An exposed tryptophan in a loop was the most distinctive feature of the site studied here, on the LytR/CpsA/Psr regulator C-terminal domain-containing protein from Micrococcus. The binder was an antibody Fv, a heavy-chain and a light-chain variable domain. All structures and outcomes below were computed by a structure prediction model; none has been tested in the laboratory.

Target sequence: MRGTHVTVYNATRSQGLAASYAQRLTSAGYTSVDAKNWSGYGIQSSTVLYNGSANKAAAEAVGKELGFPVMQTPNLQVNGVAVVVTG

Starting antibody, heavy-chain then light-chain: VH: QVQLVQSGAEVKKPGASVKVSCKASGYDFTENYYHWVRQAPGQGLEWIGKIDPKSGTKHFNQKFEDRATLTVDRSTSTVYMELSSLRSEDTAVYYCAKSMFFGADYWGQGTTVTVSS VL: DIQMTQSPSSLSASVGDRVTITCRTSGNIDGLLAWYQQKPGKAPKLLIYNANYLADAVPSRFSGSGSGTDYTLTISSLQPEDFATYYCQHEDEYPGTFGGGTKVEIK

Modelled complex:
């Protein structure tokens, strides 16, 4: 059971991209997944983000599931793990 | 586009308080941390603290913890920094800045606060 | 609190020079370090985040490196617009303290 909360951010103008990745994670057994639009800067390609060592293993698992690199950020506002998708 | 617009210059006497506003526009206000940074004349940057407008969580540089207050008004997309018990060494330009996941990527224009007896 | 020691405090250089600025931290910050550029009368501008990632629209002559407690900003070929003051800042949980700054002046 994958219980870590995951928030997926759509960094594109394509409607539904974050929701489709969220559905993919739900299908892989993640029980708590949200989708939102991205309005930030500094992300050039799809990336998994986490804050704190307690979230590192969960972030790496999400990255492996989606094929995305993992990066730590001290400014993560969300509970759990964030995914920013650029395509 | 992305903007952070700060309130105007302030002149204060020692012992008074100052409250600086920072109004955000052009993006989702609640998806960012807001930082306050000051710079005394001829000096380097000094981080005061940050606030998460979503949760209300605040973090401060220990130097300012007893005197600085950070608040937000989500309805006007505005962040406030109040510094109390002002001294002449608090004379500085005060900046607000935002960050979503990485460093402070947009900065306000700065607010000059002058503390003189 | 993590202490940030930035060196040198100032340097003089010519257009085309390779410039190296260092930042040492009092404890391991795991690469959670940013570099800022500030020109007189202006707000700082983010150059580098997470030690070695370029911020949006930053020229490739800027690079960051380092790990643990030792970090470096390099300008491979200094341009006229690069004469400014540079600051490091750690981004480990909190507080986010700044280094003392490095003023890069024209020789």
């Amino acid at each position: 059971m994958r219980g870590t909360h995951v928030t997926v951010y759509n960094a594109t103008r394509s409607q539904g991209l974050a929701a489709s990745y969220a559905q993919r994670l739900t299908s892989a057994g993640y029980t708590s997944v949200d989708a939102k639009n991205w309005s930030g800067y500094g992300i050039q390609s799809s990336t998994v983000l986490y804050n704190g060592s307690a979230n590192k293993a969960a972030a790496e698992a999400v990255g492996k599931e989606l094929g995305f690199p993992v990066m730590q950020t001290p400014n993560l506002q969300v509970n759990g793990v964030a995914v920013v998708v650029t395509g | 586009q992305v903007q952070l617009v700060q309130s105007g210059a302030e002149v204060k006497k020692p012992g008074a308080s100052v409250k600086v506003s920072c109004k955000a526009s052009g993006y989702d206000f609640t998806e960012n941390y807001y930082h306050w940074v000051r710079q005394a004349p001829g000096q380097g940057l000094e981080w005061i603290g940050k606030i998460d407008p979503k949760s209300g969580t605040k973090h401060f540089n220990q130097k300012f913890e007893d005197r600085a207050t950070l608040t937000v008004d989500r309805s006007t997309s505005t962040v406030y920094m109040e510094l109390s018990s002002l001294r002449s060494e608090d004379t500085a330009v005060y900046y607000c800045a935002k960050s979503m996941f990485f460093g402070a990527d947009y900065w306000g224009q700065g607010t000059t606060v002058t503390v003189s007896s | 609190d993590i202490q940030m020691t930035q060196s040198p405090s100032s340097l003089s250089a010519s257009v085309g020079d390779r410039v190296t600025i260092t930042c040492r931290t009092s404890g391991n910050i795991d690469g959670l370090l940013a570099w800022y550029q500030q020109k007189p009368g202006k707000a700082p501008k983010l150059l580098i985040y997470n030690a070695n990632y370029l911020a949006d629209a930053v020229p490739s002559r800027f690079s960051g490196s380092g790990s643990g407690t030792d970090y470096t900003l390099t300008i491979s070929s200094l341009q006229p617009e690069d004469f400014a003051t540079y600051y490091c800042q750690h981004e480990d949980e909190y507080p986010g303290t700044f280094g003392g700054g490095t003023k890069v002046e024209i020789k």

Residues are numbered sequentially along each chain, not by an antibody scheme. The tryptophan is target Trp38, followed by the loop residues Ser39, Gly40, Tyr41 and Gly42. Nearby lie an apolar patch that includes Leu49, Met71, Leu76 and Val84, and a polar edge with Asn75 and Gln77. In the starting model, heavy-chain Phe101 packed against Tyr9, Trp38, Leu49, Leu76 and Val84, while heavy-chain Glu31 formed a salt bridge with Lys36. Each round below was compared with the reference, the best design so far, and replaced it only if it ranked higher.

Round 1 combined three heavy-chain substitutions: Lys50 to Gln in CDR-H2, with Ser99 to Thr and Phe102 to Thr in CDR-H3. Lys50 had hydrogen-bonded to target Asn75, Ser99 had only grazed Asn75, and Phe102 had packed against Ile43, Leu49, Met71 and Thr73. The set was predicted to impair binding, so the reference stayed. The model gave no dependable placement, leaving no new contacts to read. Exchanging a large aromatic ring for a small polar group at 102 probably cost apolar packing, but the three changes were not separated.

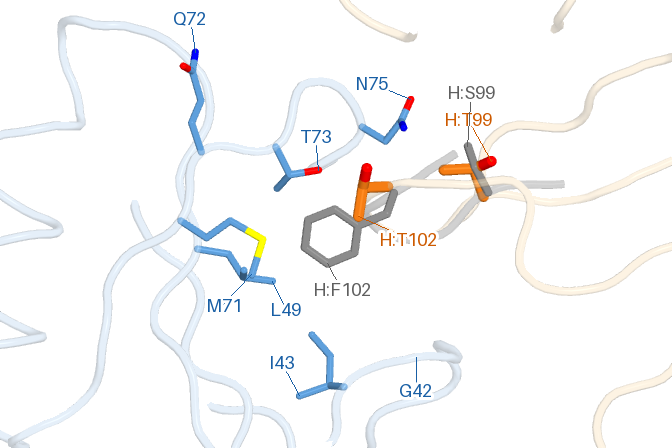
Heavy-chain Phe102 to Thr and Ser99 to Thr near target Ile43, Leu49, Met71, Thr73 and Asn75; old side chains are gray, new ones orange and target residues blue. Dashes in these pictures mark polar contacts in a single prediction; the discussion ignores those that don't recur across predictions.

Round 2 paired heavy-chain Ser99 to Thr with light-chain Leu32 to Gln in CDR-L1. Ser99 had grazed Asn75, and Leu32 had made only slight contact with Gln72 and Pro74. Together they were predicted to improve binding and became the new reference. Thr99 now packed against Asn75, and Gln32 hydrogen-bonded to Gln72 while resting on Pro74. A polar side chain probably suited Gln72 better than leucine did. Some contacts elsewhere were lost, including that of light-chain Asn50 with Met71.

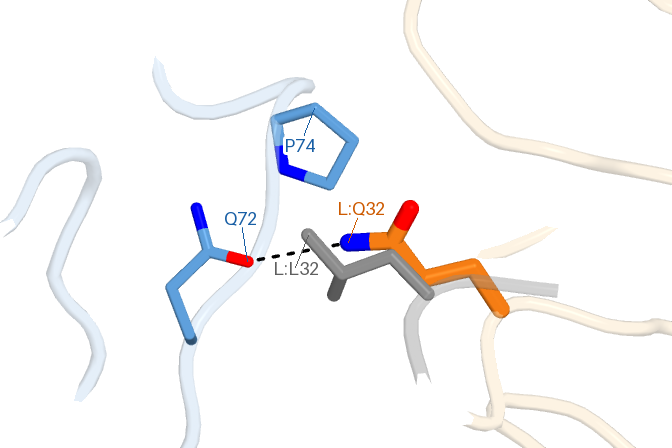
Light-chain Leu32 to Gln beside target Gln72 and Pro74.

Round 3 made four substitutions: heavy-chain Asn32 to Leu, Met100 to Phe and Phe102 to Gln, and light-chain Leu54 to Val. Asn32 had hydrogen-bonded to Gln77 through its backbone, Met100 had packed on Tyr9 and Trp38, Phe102 had covered Leu49, Met71 and Thr73, and light-chain Leu54 had barely reached Gln44. The combination was predicted to be severely damaging, and the reference was kept. No reliable pose emerged. Polar glutamine in place of Phe102 is one plausible cause, but any of the four could have contributed.

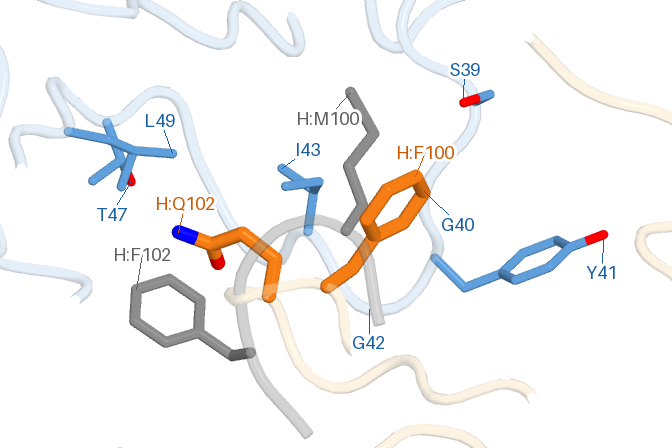
Heavy-chain Phe102 to Gln and Met100 to Phe, with target Gly42, Ile43, Thr47 and Leu49 among the residues drawn.

Round 4 brought heavy-chain Tyr33 to Phe, heavy-chain Met100 to Ala and light-chain Tyr53 to Arg. Tyr33 had packed on Asn75 and Gln77, Met100 on Tyr9 and Trp38, and light-chain Tyr53 on Met71. This set was predicted to improve binding by a wide margin, and it was carried forward. Phe33 added Leu76 to its contacts, Ala100 touched Trp38 and Gly42, and Arg53 still lay against Met71. Heavy-chain Val2, Tyr27 and Asp28 gained contacts with Tyr41, Gly40 and Ser39 respectively, although the Glu31 salt bridge with Lys36 was lost. The smaller side chain at 100 may have allowed a closer fit, but the credit is shared.

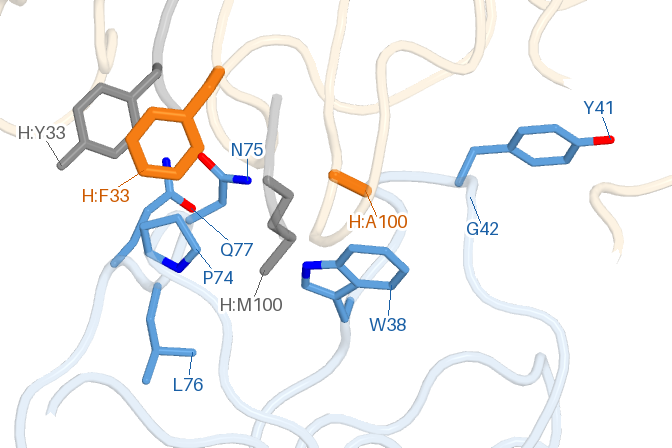
Heavy-chain Met100 to Ala and Tyr33 to Phe near target Trp38, Gly42, Asn75, Leu76 and Gln77.

Round 5 changed three heavy-chain residues: Glu31 to Asp, Phe33 back to Tyr, and Ala100 to Arg. Glu31 had hydrogen-bonded to Trp38 and packed on Trp38 and Gly40; Phe33 had covered Asn75, Leu76 and Gln77; Ala100 had sat against Trp38 and Gly42. Binding was predicted to be heavily impaired, and the reference did not change. The model could not settle on a pose. A long, charged arginine probably fitted poorly where alanine had been, though this round could not isolate it.

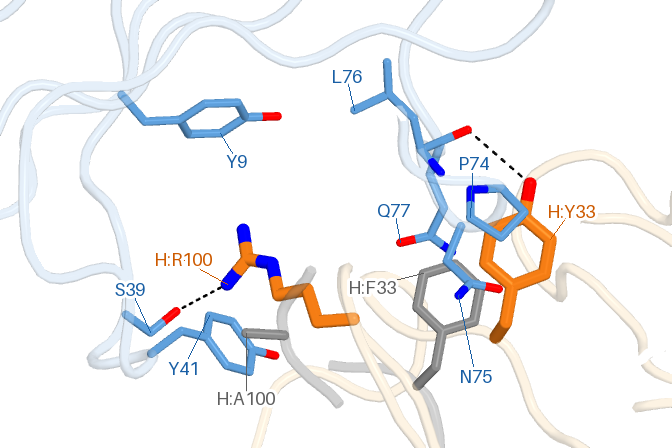
Heavy-chain Phe33 to Tyr and Ala100 to Arg, with target Tyr9, Tyr41, Asn75, Leu76 and Gln77 among the residues drawn.

Round 6 introduced heavy-chain Thr30 to Glu, Asn32 to Val and Asp52 to Asn, plus light-chain Gly96 to Ala. Thr30 had made a backbone hydrogen bond to Gln77, Asn32 had used its side chain to reach the backbone of Gly40, and Asp52 had hydrogen-bonded to and packed on Gln77. Light-chain Gly96 had no steady contact. The set was predicted to be advantageous and became the reference. Glu30 kept the backbone bond, Val32 now packed on Trp38, and Asn52 kept its hydrogen bond to Gln77. The Glu31 salt bridge with Lys36 returned. An apolar side chain beside Trp38 is a likely contributor, not a proven one.

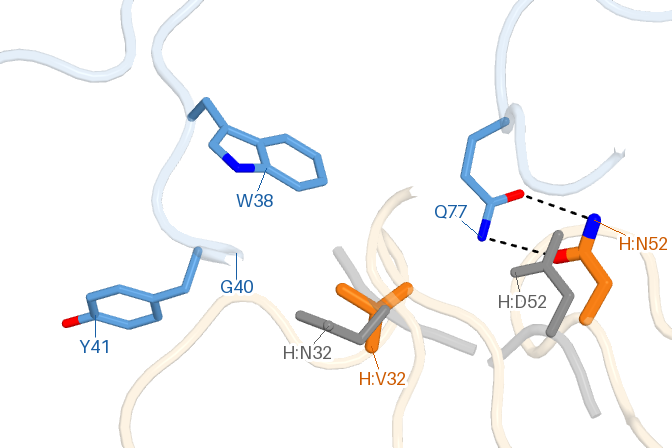
Heavy-chain Asn32 to Val and Asp52 to Asn near target Trp38, Gly40, Tyr41 and Gln77.

Round 7 tested heavy-chain Val32 to Ile with light-chain Tyr49 to Glu and Tyr94 to Gln. Val32 had packed on Trp38, light-chain Tyr49, a framework residue, had hydrogen-bonded to the backbone of Gln44, and light-chain Tyr94 had only brushed Pro74. The result was predicted to be strongly damaging, and the reference held. With no trustworthy pose, the cause stayed open; replacing aromatic Tyr49 with a charged residue may have mattered more than the modest enlargement at 32.

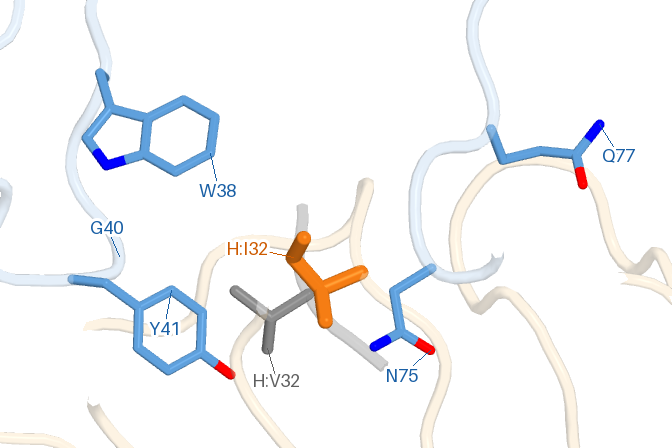
Heavy-chain Val32 to Ile, drawn with target Trp38, Gly40, Tyr41, Asn75 and Gln77.

Round 8 combined heavy-chain Asp28 to Thr, heavy-chain Gly103 to Pro and light-chain Arg53 back to Tyr. Asp28 had bonded to Ser39 through its backbone, Gly103 had no steady target contact, and Arg53 had hydrogen-bonded to Ser45 while packing on Met71. Binding was predicted to fall sharply, so these changes were dropped. No clear pose was obtained. Proline is far more rigid than glycine and may have disturbed the shape of CDR-H3, but the loss of Arg53 could also have contributed.

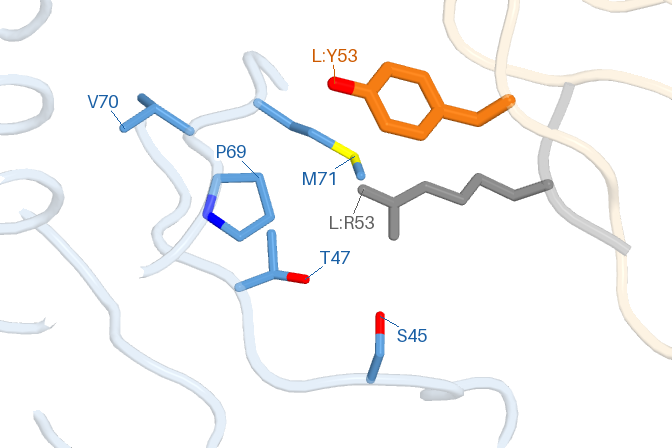
Light-chain Arg53 to Tyr near target Ser45 and Met71, with Thr47, Pro69 and Val70 also drawn.

Round 9 returned three positions to earlier residues, heavy-chain Val32 to Asn, heavy-chain Phe33 to Tyr and light-chain Gln32 to Leu, and added light-chain Pro95 to Thr. Val32 had packed on Trp38, Phe33 on Asn75, Leu76 and Gln77, and light-chain Gln32 had hydrogen-bonded to Gln72; Pro95 had no steady contact. The group was predicted to impair binding severely, leaving the reference in place. The pose was again unreliable. Removing apolar contact with Trp38 and a polar link to Gln72 offers a reasonable explanation, without showing which mattered most.

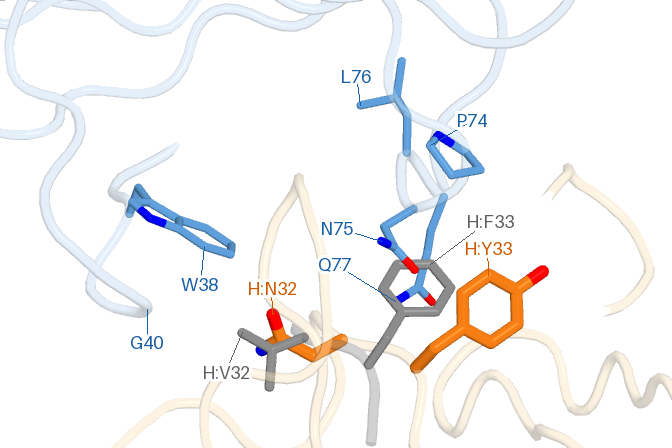
Heavy-chain Phe33 to Tyr and Val32 to Asn near target Trp38, Asn75, Leu76 and Gln77.

Round 10 placed three substitutions in the heavy-chain: Asp28 to Ser, Lys54 to His and Phe101 to Met. Asp28 had made its backbone bond to Ser39. Lys54 had packed on Gln77 despite lying near the like-charged Lys36. Phe101 had packed on Tyr9, Trp38, Ile43, Leu49, Leu76 and Val84, with backbone bonds to Thr73 and Asn75. The change was predicted to be highly damaging, and the reference survived. Met101 kept the backbone bonds but packed only on Trp38, Leu49 and Asn75. Ser28 had no steady contact, and the Glu31 salt bridge disappeared. Losing the aromatic ring at 101 probably weakened the apolar contact.

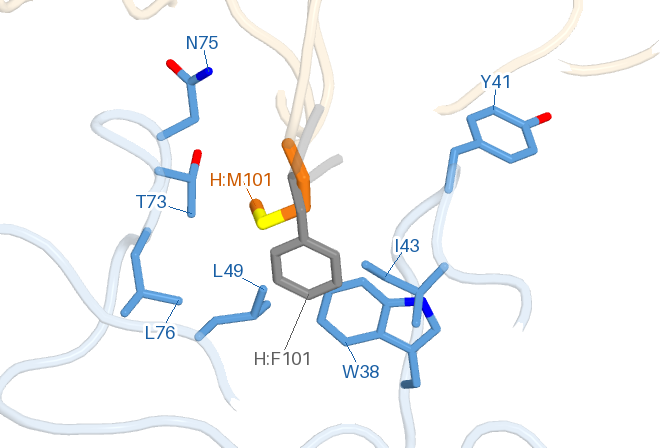
Heavy-chain Phe101 to Met near target Trp38, Ile43, Leu49, Thr73, Asn75 and Leu76.

Round 11 altered heavy-chain Tyr27 to Asn, Asp28 to Leu and Phe102 to Tyr, together with light-chain Glu91 to Gly. Tyr27 had lightly touched Ser39 and Gly40, Asp28 had its backbone bond to Ser39, Phe102 had packed on Leu49, Met71 and Thr73, and light-chain Glu91 had packed on Pro74 and hydrogen-bonded to Asn75. Predicted binding was much poorer, and nothing was carried forward. No pose could be trusted. Glycine has no side chain with which to replace the Glu91 contacts, one likely loss among several possible ones.

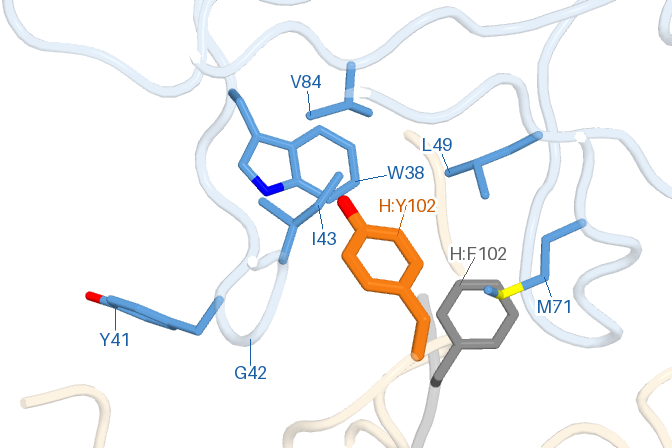
Heavy-chain Phe102 to Tyr, with target Ile43, Leu49 and Met71 among the residues drawn.

Round 12 made two heavy-chain substitutions, Tyr27 to Phe and Glu31 to Asp. Tyr27 had lightly touched Ser39 and Gly40; Glu31 had bridged to Lys36 and packed on Trp38. The pair was predicted to be tolerated, with binding about the same, and the reference was retained. Phe27 packed on Ser39, while Asp31 stayed against Trp38 but lost the salt bridge, perhaps because its side chain is shorter. Light-chain Glu91 also lost its contacts with Pro74 and Asn75. The modelled contacts do not explain why so little changed overall.

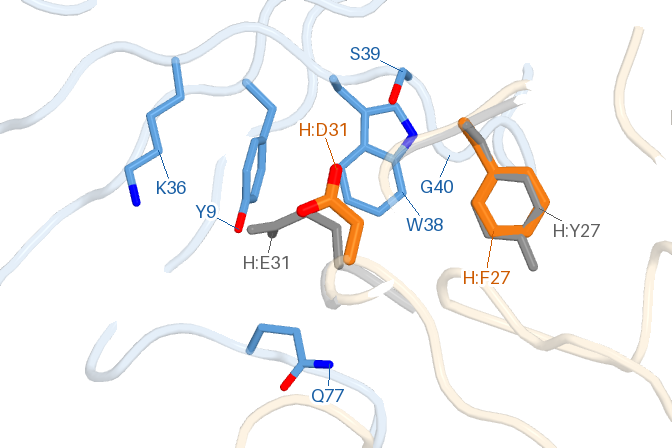
Heavy-chain Glu31 to Asp and Tyr27 to Phe near target Lys36, Trp38, Ser39 and Gly40.

Round 13 joined heavy-chain Gly26 to Ser with Ala100 to Val. Gly26 had grazed Tyr41, and Ala100 had packed on Trp38. The pair was predicted to be severely damaging, and the reference remained. The model offered no dependable pose. Both substitutions added bulk, which may have crowded the interface, but neither was tried alone.

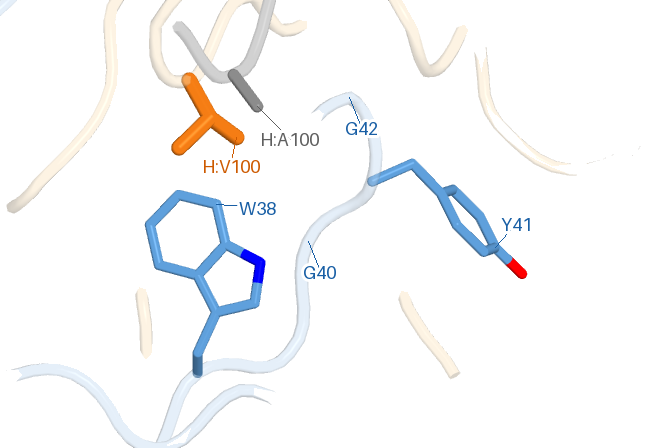
Heavy-chain Ala100 to Val near target Trp38, Gly40, Tyr41 and Gly42.

Round 14 changed neighbouring heavy-chain residues, Ala100 to Asp and Phe101 to Asn. Ala100 had packed on Trp38, and Phe101 had its broad apolar contacts plus backbone bonds to Thr73 and Asn75. Binding was predicted to be greatly impaired, so the reference stood. Asp100 moved to Tyr41, while Asn101 retained only Leu49 and Thr73. A small polar side chain probably could not replace phenylalanine among these largely apolar neighbours.

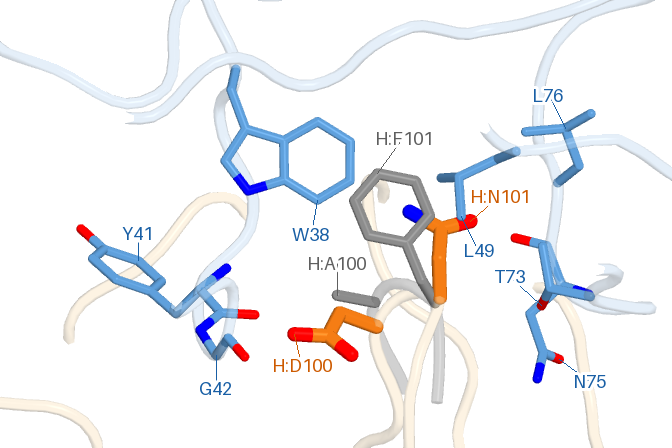
Heavy-chain Phe101 to Asn and Ala100 to Asp near target Trp38, Tyr41, Leu49, Thr73 and Leu76.

Round 15 united heavy-chain Phe33 to Tyr, Phe102 to Tyr and Asp105 to Phe with light-chain Tyr49 to Phe. Phe33 had packed on Asn75, Leu76 and Gln77, and Phe102 on Leu49, Met71 and Thr73. Asp105 had hydrogen-bonded to the backbone of Gly42, and light-chain Tyr49 to that of Gln44. The set was predicted to be very damaging and was not adopted. Its pose was uncertain. Phenylalanine cannot form side-chain hydrogen bonds, so the changes at 105 and 49 probably removed two polar links.

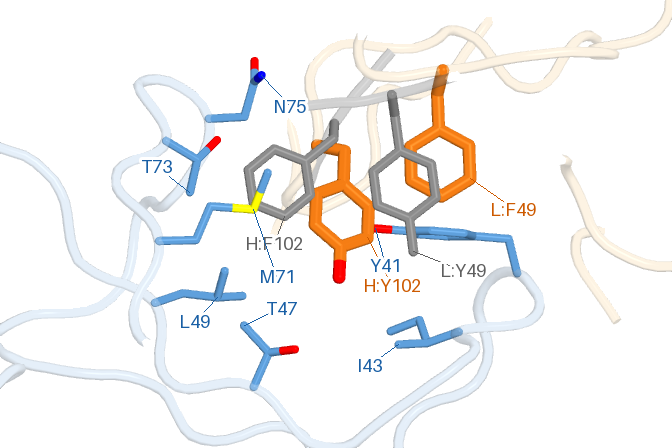
Heavy-chain Phe102 to Tyr and light-chain Tyr49 to Phe, with target Ile43, Leu49, Met71 and Thr73 among the residues drawn.

Round 16 paired heavy-chain Glu31 to Asp with Lys98 to Arg. Glu31 had bridged to Lys36 and packed on Trp38, and Lys98 had hydrogen-bonded to the backbone of Gly40. The pair was predicted to impair binding, and the reference was unchanged. Asp31 kept Trp38 but lost the salt bridge, while Arg98 merely skimmed Gly40 and Tyr41. Arginine kept the positive charge, so its different size and shape may explain the lost hydrogen bond.

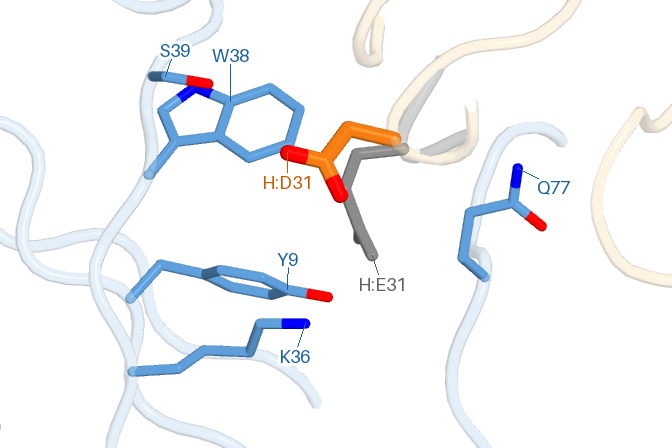
Heavy-chain Glu31 to Asp near target Tyr9, Lys36, Trp38, Ser39 and Gln77.

The best design overall was the one from round 6, predicted to bind far better than the starting antibody.

Final antibody, heavy-chain then light-chain: VH: QVQLVQSGAEVKKPGASVKVSCKASGYDFEEVFYHWVRQAPGQGLEWIGKINPKSGTKHFNQKFEDRATLTVDRSTSTVYMELSSLRSEDTAVYYCAKTAFFGADYWGQGTTVTVSS VL: DIQMTQSPSSLSASVGDRVTITCRTSGNIDGQLAWYQQKPGKAPKLLIYNANRLADAVPSRFSGSGSGTDYTLTISSLQPEDFATYYCQHEDEYPATFGGGTKVEIK

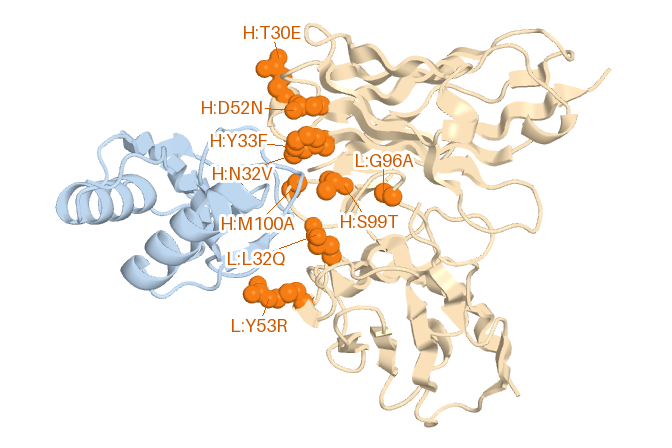
The whole final complex, with the target pale blue, the binder pale orange and the side chains that differ from the start shown as orange spheres.

For this target, the predictions favored an aromatic, apolar core in CDR-H3. Heavy-chain Phe101 and Phe102 carried it, and every replacement tried at either position fell in a losing round, always alongside other changes. At heavy-chain 100, beside Trp38, small alanine was favored; phenylalanine, valine, arginine and aspartate all appeared in losing rounds. Valine at 32 and phenylalanine at 33 suited Trp38 and the Asn75 to Gln77 edge, although neither was isolated.

Around that core, the predictions favored polar groups matched to specific partners: heavy-chain Lys50 for Asn75, Asn52 for Gln77, Lys98 for the Gly40 backbone and Asp105 for the Gly42 backbone. On the light-chain, Gln32 served Gln72, Tyr49 the Gln44 backbone, Arg53 both Ser45 and Met71, and Glu91 both Pro74 and Asn75. Heavy-chain Glu31 could pair with Lys36, but aspartate there was tolerated in one pairing, so that salt bridge looked helpful rather than essential. The changes best avoided were polar replacements in the phenylalanine core, bulk or charge at heavy-chain 100, and loss of the polar side chains that reach the target's loops.